Minibinder replacements against ethanolamine kinase

The starting design is a 90-residue helical minibinder lying across a largely helical segment of ethanolamine kinase from jawed vertebrates (Gnathostomata). Every structure and binding effect described here is computed rather than measured.

Target sequence: MIEGERAQGVSELDFSMYPPKELQLEWLKSYLEVFKECSGCEPMVTDLEVLKLYVQVNKFALASHFSWGLWAVLQARYSTIDFDFLRYASERFKQYFKMKDEILALQLPS

Starting design: ESKFRAFLNFLRYNFGGPFGDPDAGIEFAEQLKRRNLRPILELLMRLPNDQDDEIMLELLELVLKEVEGDPRAKRIIERAIEEVRRSRRQ

Computed backbone of the complex, before any changes:
């Protein structure tokens, strides 16, 4: 499982693999329970705490599209791997600008 | 363990890079250091917490300088600059 698999793995991934909201909330609740336990806090996690982290995680995921788009542009110059990094960069930037309005519209319920 | 591991895999998949490689971010940072592109690394580390248009434009300009000899790469960066400026809030 080496460099060839890494390049092919990128070409097979698409953005529909991003998990749905309900699954993300379940994962994030579990994360917060462990975090509180390790920090000596009570392990009970409220729905509001989970939703706050959900908004933050999705904003981070949005930013990652931009970061990896820049990465790919630089790889097109520096990498010896036979992969169309510039096409990949274009797709990551396209996804960033597509999702920006959606992610910025996320609101916490009250 | 399995719920926590699933969450870590979610983070790795979304932030660990395009190849599903959990070390891709570390490798990228090391590449930037090796090539004396630390200003790019420092700005990239700020992005997840602050998606400021000025930070994004500075990143795009720094990368544009690195690839200005490649017309295709240049065009991709220039389009991204246009998109950032179009989406600015005044």
């Amino acid at each position: 499982m080496i460099e060839g698999e890494r390049a092919q793995g990128v070409s097979e991934l698409d953005f529909s693999m991003y998990p749905p909201k309900e699954l993300q909330l379940e994962w994030l609740k579990s994360y917060l329970e462990v975090f509180k336990e390790c920090s000596g806090c009570e392990p009970m996690v409220t729905d509001l705490e989970v939703l706050k982290l959900y908004v933050q995680v999705n904003k981070f995921a949005l930013a990652s599209h931009f970061s990896w788009g820049l990465w790919a542009v630089l790889q097109a110059r520096y990498s010896t791997i036979d992969f169309d990094f510039l096409r990949y960069a274009s797709e990551r930037f396209k996804q960033y600008f597509k999702m920006k309005d959606e992610i910025l519209a996320l609101q916490l319920p009250s | 363990e399995s719920k926590f591991r699933a969450f870590l895999n979610f983070l790795r998949y979304n932030f660990g890079g395009p190849f599903g490689d959990p070390d891709a971010g570390i490798e990228f940072a090391e590449q930037l250091k090796r090539r004396n592109l630390r200003p790019i690394l420092e700005l990239l580390m700020r992005l997840p917490n602050d998606q400021d248009d000025e930070i994004m434009l500075e990143l795009l300009e720094l990368v544009l300088k690195e690839v200005e000899g490649d017309p295709r790469a240049k065009r991709i960066i220039e389009r991204a600059i246009e998109e950032v400026r179009r989406s600015r809030r005044q």

Binder helix 1 meets target Trp27 and Phe60, and the following loop reaches target Trp71 and Phe85. Helices 2 to 4 cover the target helix bearing Phe66, Leu70 and Leu74, while helix 5 rests on target Leu86, Phe93 and Phe97. All replacements are in the binder. Each mutant is made from, and compared with, the parent sequence, meaning the best design so far.

Mutant 1. Introduce Phe19Tyr and Ala80Lys and what you get is a large decline in predicted binding. In the parent, loop residue Phe19 touches target Phe85, and Ala80 in helix 5 sits against target Phe93 and Phe97. The mutant has no reliable pose. A charged lysine plausibly suits that aromatic patch poorly, though the added hydroxyl at 19 could also contribute.

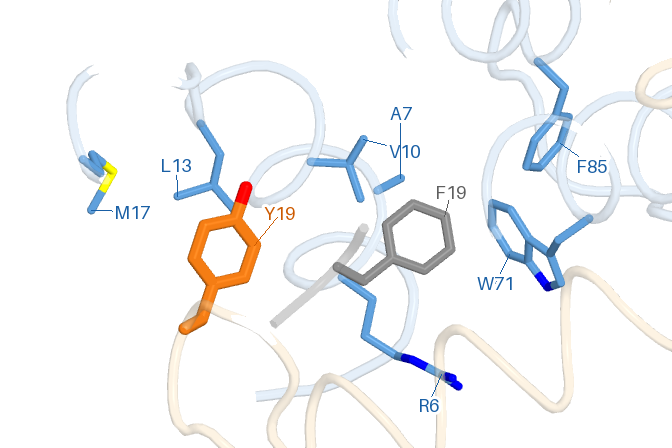
Phe19Tyr overlaid on the parent's pose near target Trp71 and Phe85, with the old side chain gray, the new one orange and target residues blue. Only one of the repeated predictions is pictured each time, with dashes for its possible hydrogen bonds; the text follows the consensus of the predictions, so the two can differ.

Mutant 2. Swapping in Pro18Phe and Leu44Gln leaves the design a weaker predicted binder. Loop position 18 trades target Trp71 and Tyr88 for Trp68, and position 44 in helix 3 shifts from target Ser67 to Leu70. A polar amide against leucine may be a poor match, but the two effects cannot be separated.

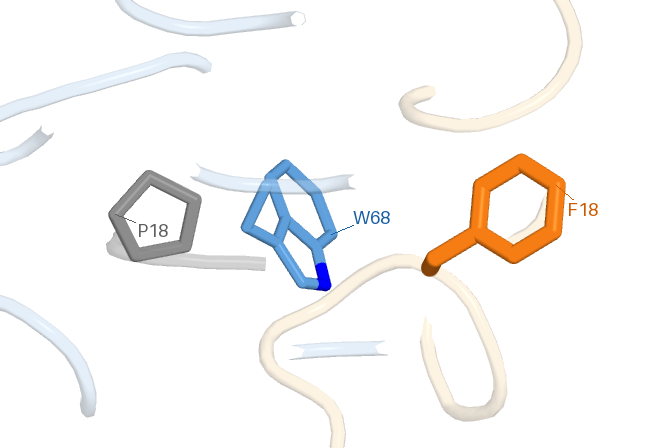
Pro18Phe beside target Trp68, with the old binder overlaid on the new pose.

Mutant 3. Per the model, binding after Lys3Asn and Pro48Met moves neither up nor down. Position 3 in helix 1 gives up its salt bridge to target Glu26 and lies against target Leu23 and Trp27. In helix 3, the longer Met48 keeps target Phe60 and adds Ala63 and Ser64, without net benefit.

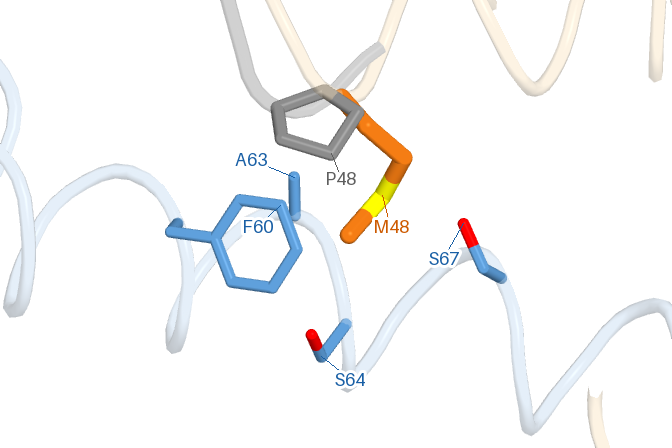
Pro48Met with target Phe60, Ala63, Ser64 and Ser67.

Mutant 4. For Gly17Met with Pro48Val, the predicted outcome is essentially no change in affinity. Loop residue Gly17 only grazes target Trp68, and methionine finds no lasting partner. Val48 retains target Phe60, which seems to accept various nonpolar neighbors.

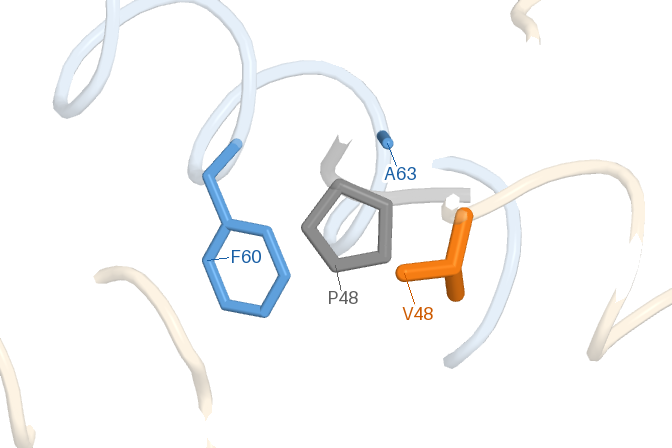
Pro48Val with target Phe60 and Ala63.

Mutant 5. Phe15Val and Asp21Tyr, applied together, yield a binder predicted to be about equivalent to the parent sequence. Val15 in helix 1 keeps target Phe60, adds target Ala61 and makes a backbone hydrogen bond to target Trp68, so a ring appears unnecessary here. Loop position 21, previously unengaged, now touches target Arg6.

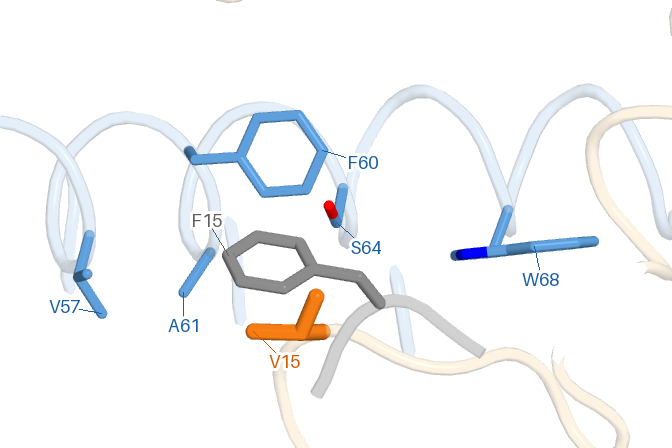
Phe15Val with target Phe60, Ala61 and Trp68.

Mutant 6. With Phe19Met and Ile76Val, modelled target binding is preserved. Met19 loses target Phe85 and settles nowhere else, suggesting that this loop contact contributes little in this parent. The smaller Val76 in helix 5 still supplies a branched hydrocarbon to target Leu86 and Phe93.

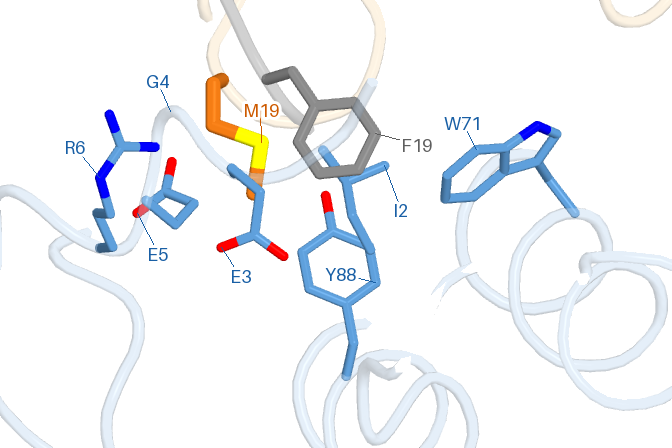
Phe19Met with target Arg6, Trp71 and Tyr88.

Mutant 7. Introduce Pro18Tyr and Glu27Gln and there is no real shift in predicted binding. Tyr18 lets go of target Trp71 and Tyr88, while position 27 in helix 2 has no stable contact before or after. Since an aromatic at 18 is tolerated here, suspicion for mutant 2 leans toward Leu44Gln.

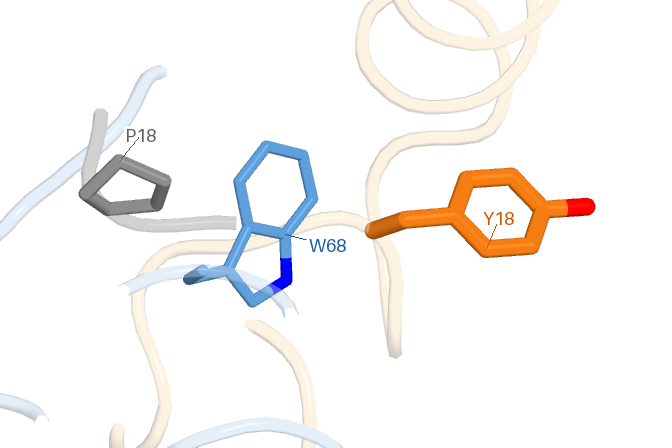
Pro18Tyr near target Trp68, with the old binder overlaid on the new pose.

Mutant 8. Swapping in Leu32Ala and Ala73Met is expected to leave a weaker binder. Position 32 in helix 2 loses a marginal contact with target Leu74. Met73 in helix 5 extends beyond target Leu86 to Ala76 and Arg77, while binder Gln51 loses its hydrogen bond to target Tyr96. Crowding at 73, or poorer support for helix 2, could be responsible.

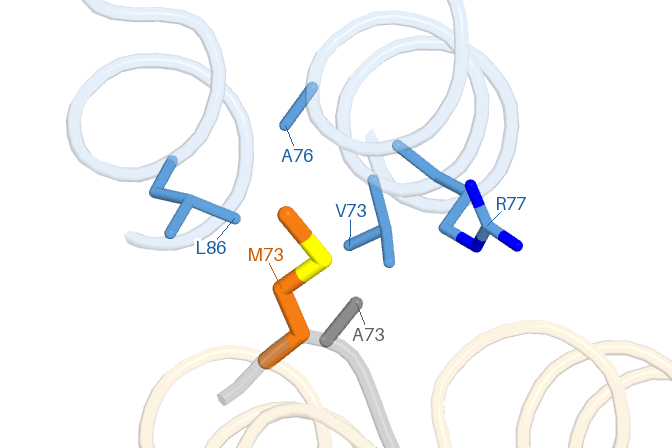
Ala73Met with target Val73, Ala76, Arg77 and Leu86.

Mutant 9. Per the model, binding after Glu27Gln and Arg35Lys stays level with the parent sequence. Position 27 again makes no lasting contact. At 35 in helix 2, lysine lies against target Tyr78 as arginine does, probably because both offer a long, positively charged chain.

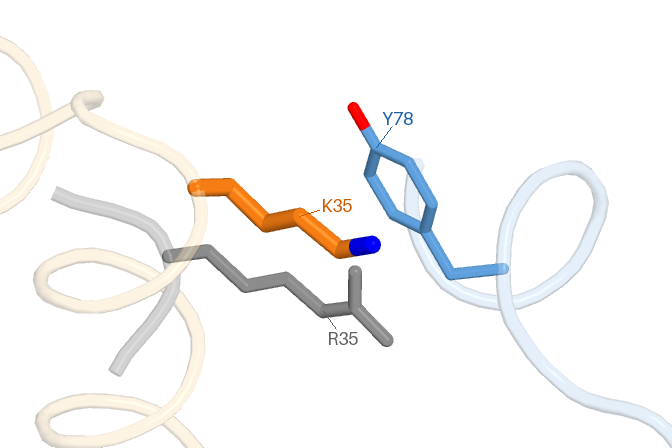
Arg35Lys with target Tyr78.

Mutant 10. For Phe7Met with Ala73Gly, the prediction is no appreciable change in affinity. Met7 in helix 1 keeps a nonpolar contact with target Trp27. Gly73 only brushes target Val73 and Leu86, whereas alanine rests on the latter. Alongside mutant 8, this hints that position 73 tolerates shrinking better than growing.

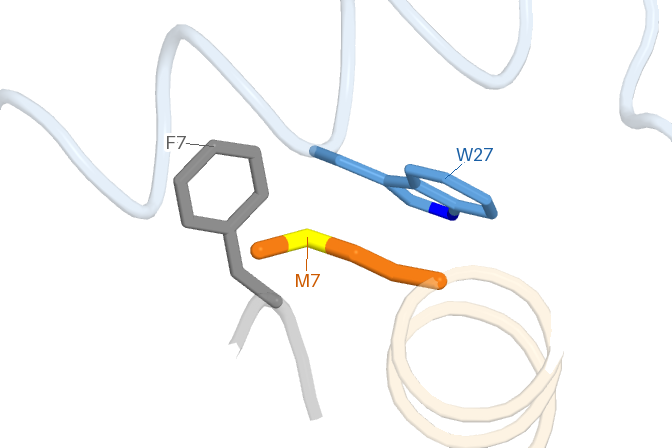
Phe7Met beside target Trp27, with the old binder overlaid on the new pose.

Mutant 11. Lys3Ser and Arg72Ile yield a binder modelled as on a par with the parent sequence. Ser3 exchanges the salt bridge to target Glu26 for packing and a backbone hydrogen bond with target Trp27. Ile72 in helix 5 keeps target Leu86 but cannot pair with target Asp84. Both salt bridges appear dispensable.

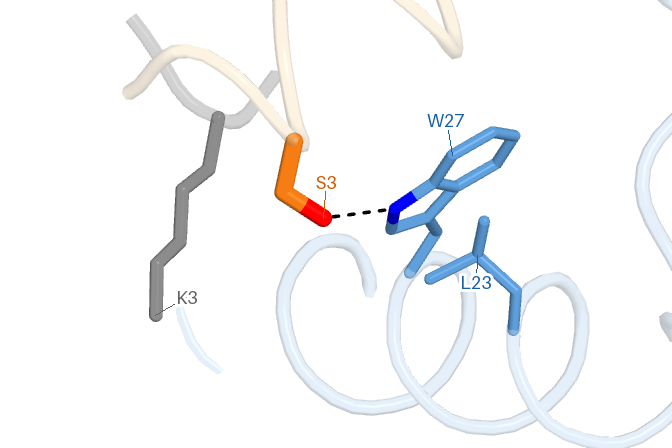
Lys3Ser near target Leu23 and Trp27, with the old binder overlaid on the new pose.

Mutant 12. With Ala6Arg and Asp70His, predicted target binding is enhanced. Position 6 in helix 1 moves from grazing target Trp27 to grazing target Met17. Loop residue 70, previously just touching target Leu86, also comes near target Ala76 and Arg77. Binder Val67 gains contact with target Arg77, while binder Glu66 loses its salt bridge to it. These light contacts do not explain the gain. Both replacements enter the parent sequence.

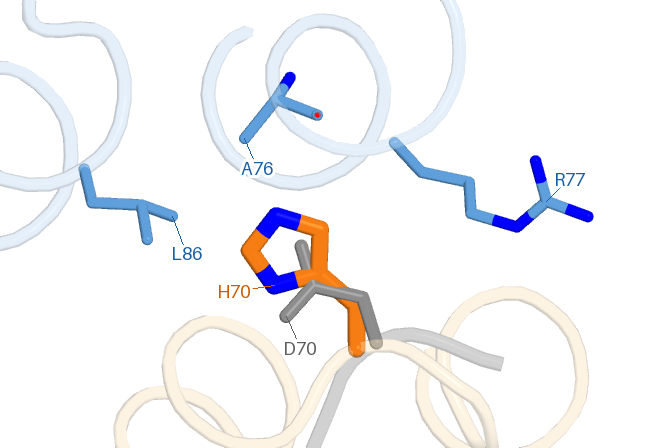
Asp70His with target Ala76, Arg77 and Leu86.

Mutant 13. Introduce Asn14Tyr and Gly16Phe and you get an improvement in predicted binding. Asn14 in helix 1 hydrogen-bonds to target Ser64 and His65. Tyrosine keeps a bond to His65, lies against target Phe15, Tyr18, Ala61 and His65, and bonds to the target's Ala61 backbone and, through its own backbone, to target Arg92. Nearby, binder Phe10 gains target Asp14, Phe15 and Met17. Phe16 only skims target Trp68, losing glycine's backbone bond there. Tyrosine's combination of ring and hydroxyl is the likelier source of the gain, and both replacements are carried forward.

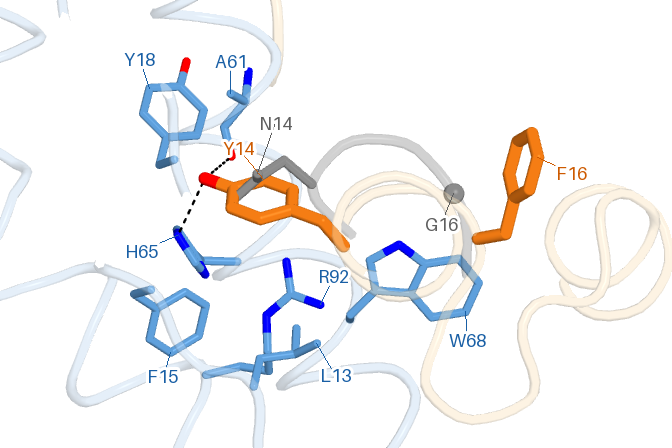
Asn14Tyr and Gly16Phe with target Phe15, Tyr18, Ala61, His65, Trp68 and Arg92.

Mutant 14. Swapping in Tyr13Glu and Gln51Val leaves a binder predicted to be weaker than the new parent sequence. Tyr13 in helix 1 rests on target Val10, whereas glutamate makes only glancing contacts. Loop residue Gln51 hydrogen-bonds to target Tyr96 and the backbone of target Lys59; valine still touches target Tyr96 and Leu104 but makes neither bond. Either loss could account for the decline.

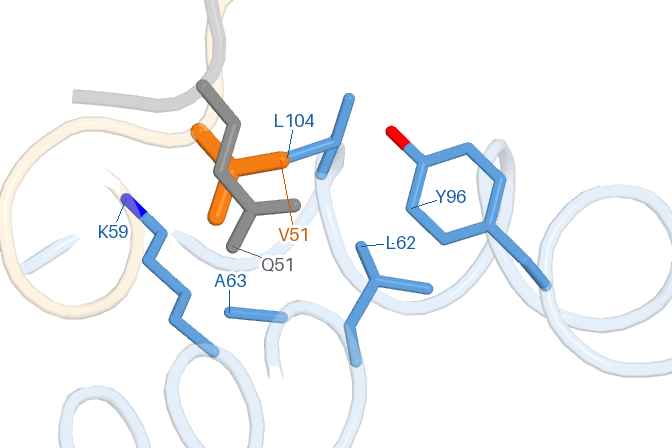
Gln51Val with target Lys59, Ala63, Tyr96 and Leu104.

Mutant 15. Per the model, binding after Arg6Ala and Met56Arg moves sharply downward. No dependable pose emerges. Arg6 only brushes target Met17, and alanine there is compatible with the starting pose. Met56 in helix 4 lies against target Phe66 and Tyr96, so burying a charge between those rings is the more probable cause.

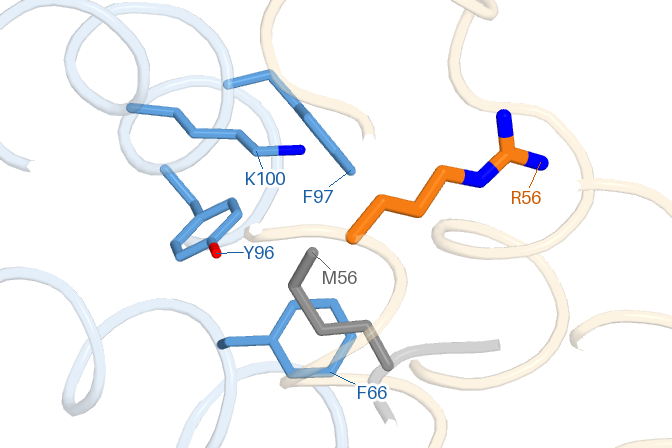
Met56Arg overlaid on the parent's pose near target Phe66, Tyr96, Phe97 and Lys100.

Mutant 16. For Tyr14Ala with Ala24Ser, the predicted outcome is a loss of affinity. Ala14 scarcely reaches target Ala61 and Ser64, giving up tyrosine's packing and hydrogen bonds, and binder Phe10 loses target Asp14, Phe15 and Met17. Position 24 in helix 2 stays on target Trp68. This supports a role for Tyr14 without isolating it.

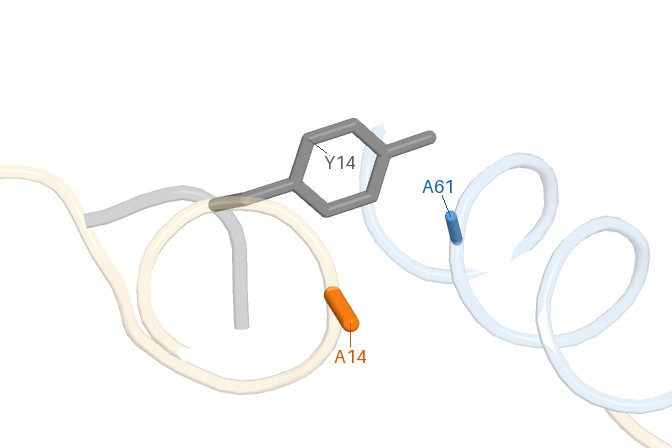
Tyr14Ala near target Ala61, with the old binder overlaid on the new pose.

Mutant 17. Gln31Leu and Leu47Asp yield a looser binder in the prediction. Position 31 in helix 2 trades a hydrogen bond to target Gln75 for contact with target Tyr78. In helix 3, Asp47 abandons leucine's place on target Phe66 and hardly touches target Phe60. A carboxylate probably suits this nonpolar surface poorly, though the lost bond may matter too.

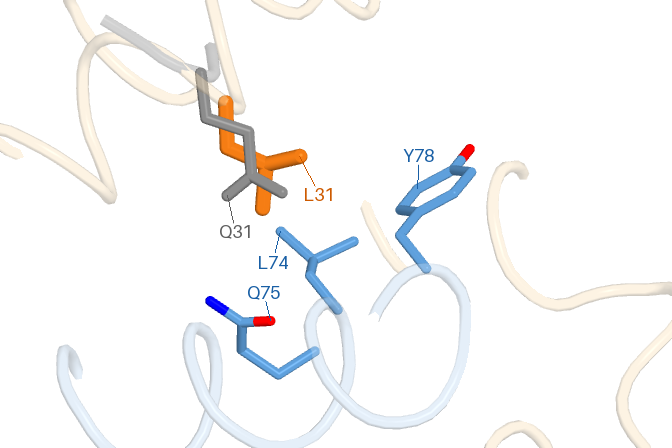
Gln31Leu with target Leu74, Gln75 and Tyr78.

Mutant 18. With Phe15His and Ala80Arg, modelled target binding is greatly diminished. The parent's Phe15 lies on target Phe60 and Ala61, and its Ala80 on target Phe97; the mutant cannot be placed with confidence. As in mutant 1, a long cation at 80 accompanies a large loss, although histidine may also be too polar for a site that accepts valine.

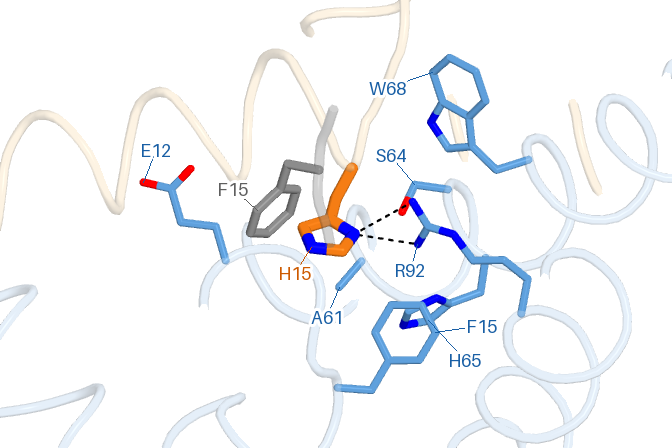
Phe15His with target Ala61, Ser64, His65 and Trp68.

Mutant 19. Introduce Gly17Tyr and Ala80Ile and the result is a decline in predicted binding. Like glycine, Tyr17 only skims target Trp68. Ile80 touches target Phe93 as well as Phe97, yet binder Tyr13 loses target Val10 and binder Tyr14 loses target Phe15. Bulk at 80 may shift the fit, or the loop may accommodate tyrosine less well than methionine.

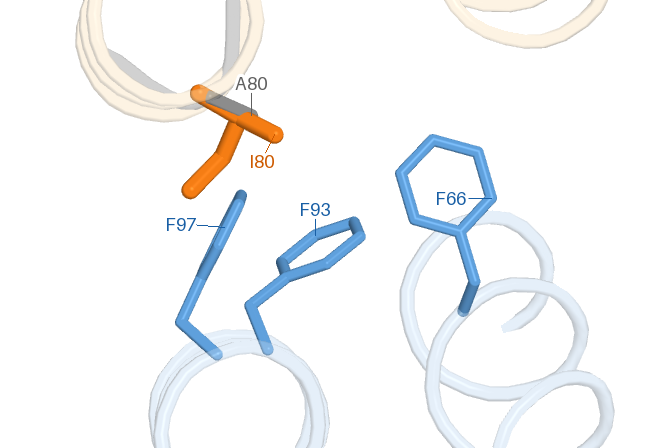
Ala80Ile with target Phe66, Phe93 and Phe97.

The best design overall is mutant 13, carrying Ala6Arg, Asn14Tyr, Gly16Phe and Asp70His. It has a confidently modelled interface and is predicted to bind far better than the starting design.

Final design: ESKFRRFLNFLRYYFFGPFGDPDAGIEFAEQLKRRNLRPILELLMRLPNDQDDEIMLELLELVLKEVEGHPRAKRIIERAIEEVRRSRRQ

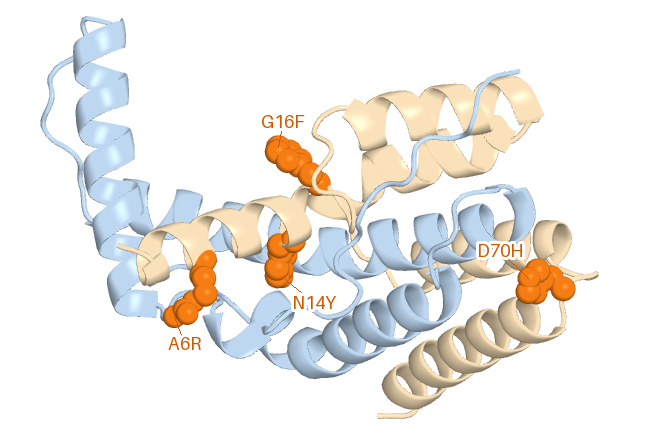
The final complex, with the target pale blue, the binder pale orange and side chains that differ from the start as orange spheres.

The predictions favor broad nonpolar coverage of this target, supported by well-placed hydrogen bonds, though paired replacements leave individual credit uncertain. In binder helix 1, they favor tyrosine at 14 for the site around target Ala61 and His65, flanked by aromatics at 10 and 13 and a nonpolar residue at 15. Hydrophobic Leu47 and Met56 suit target Phe66, leucine appears preferable to glutamine at 44, and glutamines at 31 and 51 supply hydrogen bonds to target Gln75 and Tyr96. Along helix 5, small residues at 73 and 80 suit target Leu86 and Phe97.

Binder positions 3, 27, 48 and 72 tolerate the alternatives tried. What the predictions most disfavor is charge against the target's aromatic patches, at binder positions 56 and 80 and probably 47. Extra bulk at 73 or 80 is also best avoided, even where it adds contacts.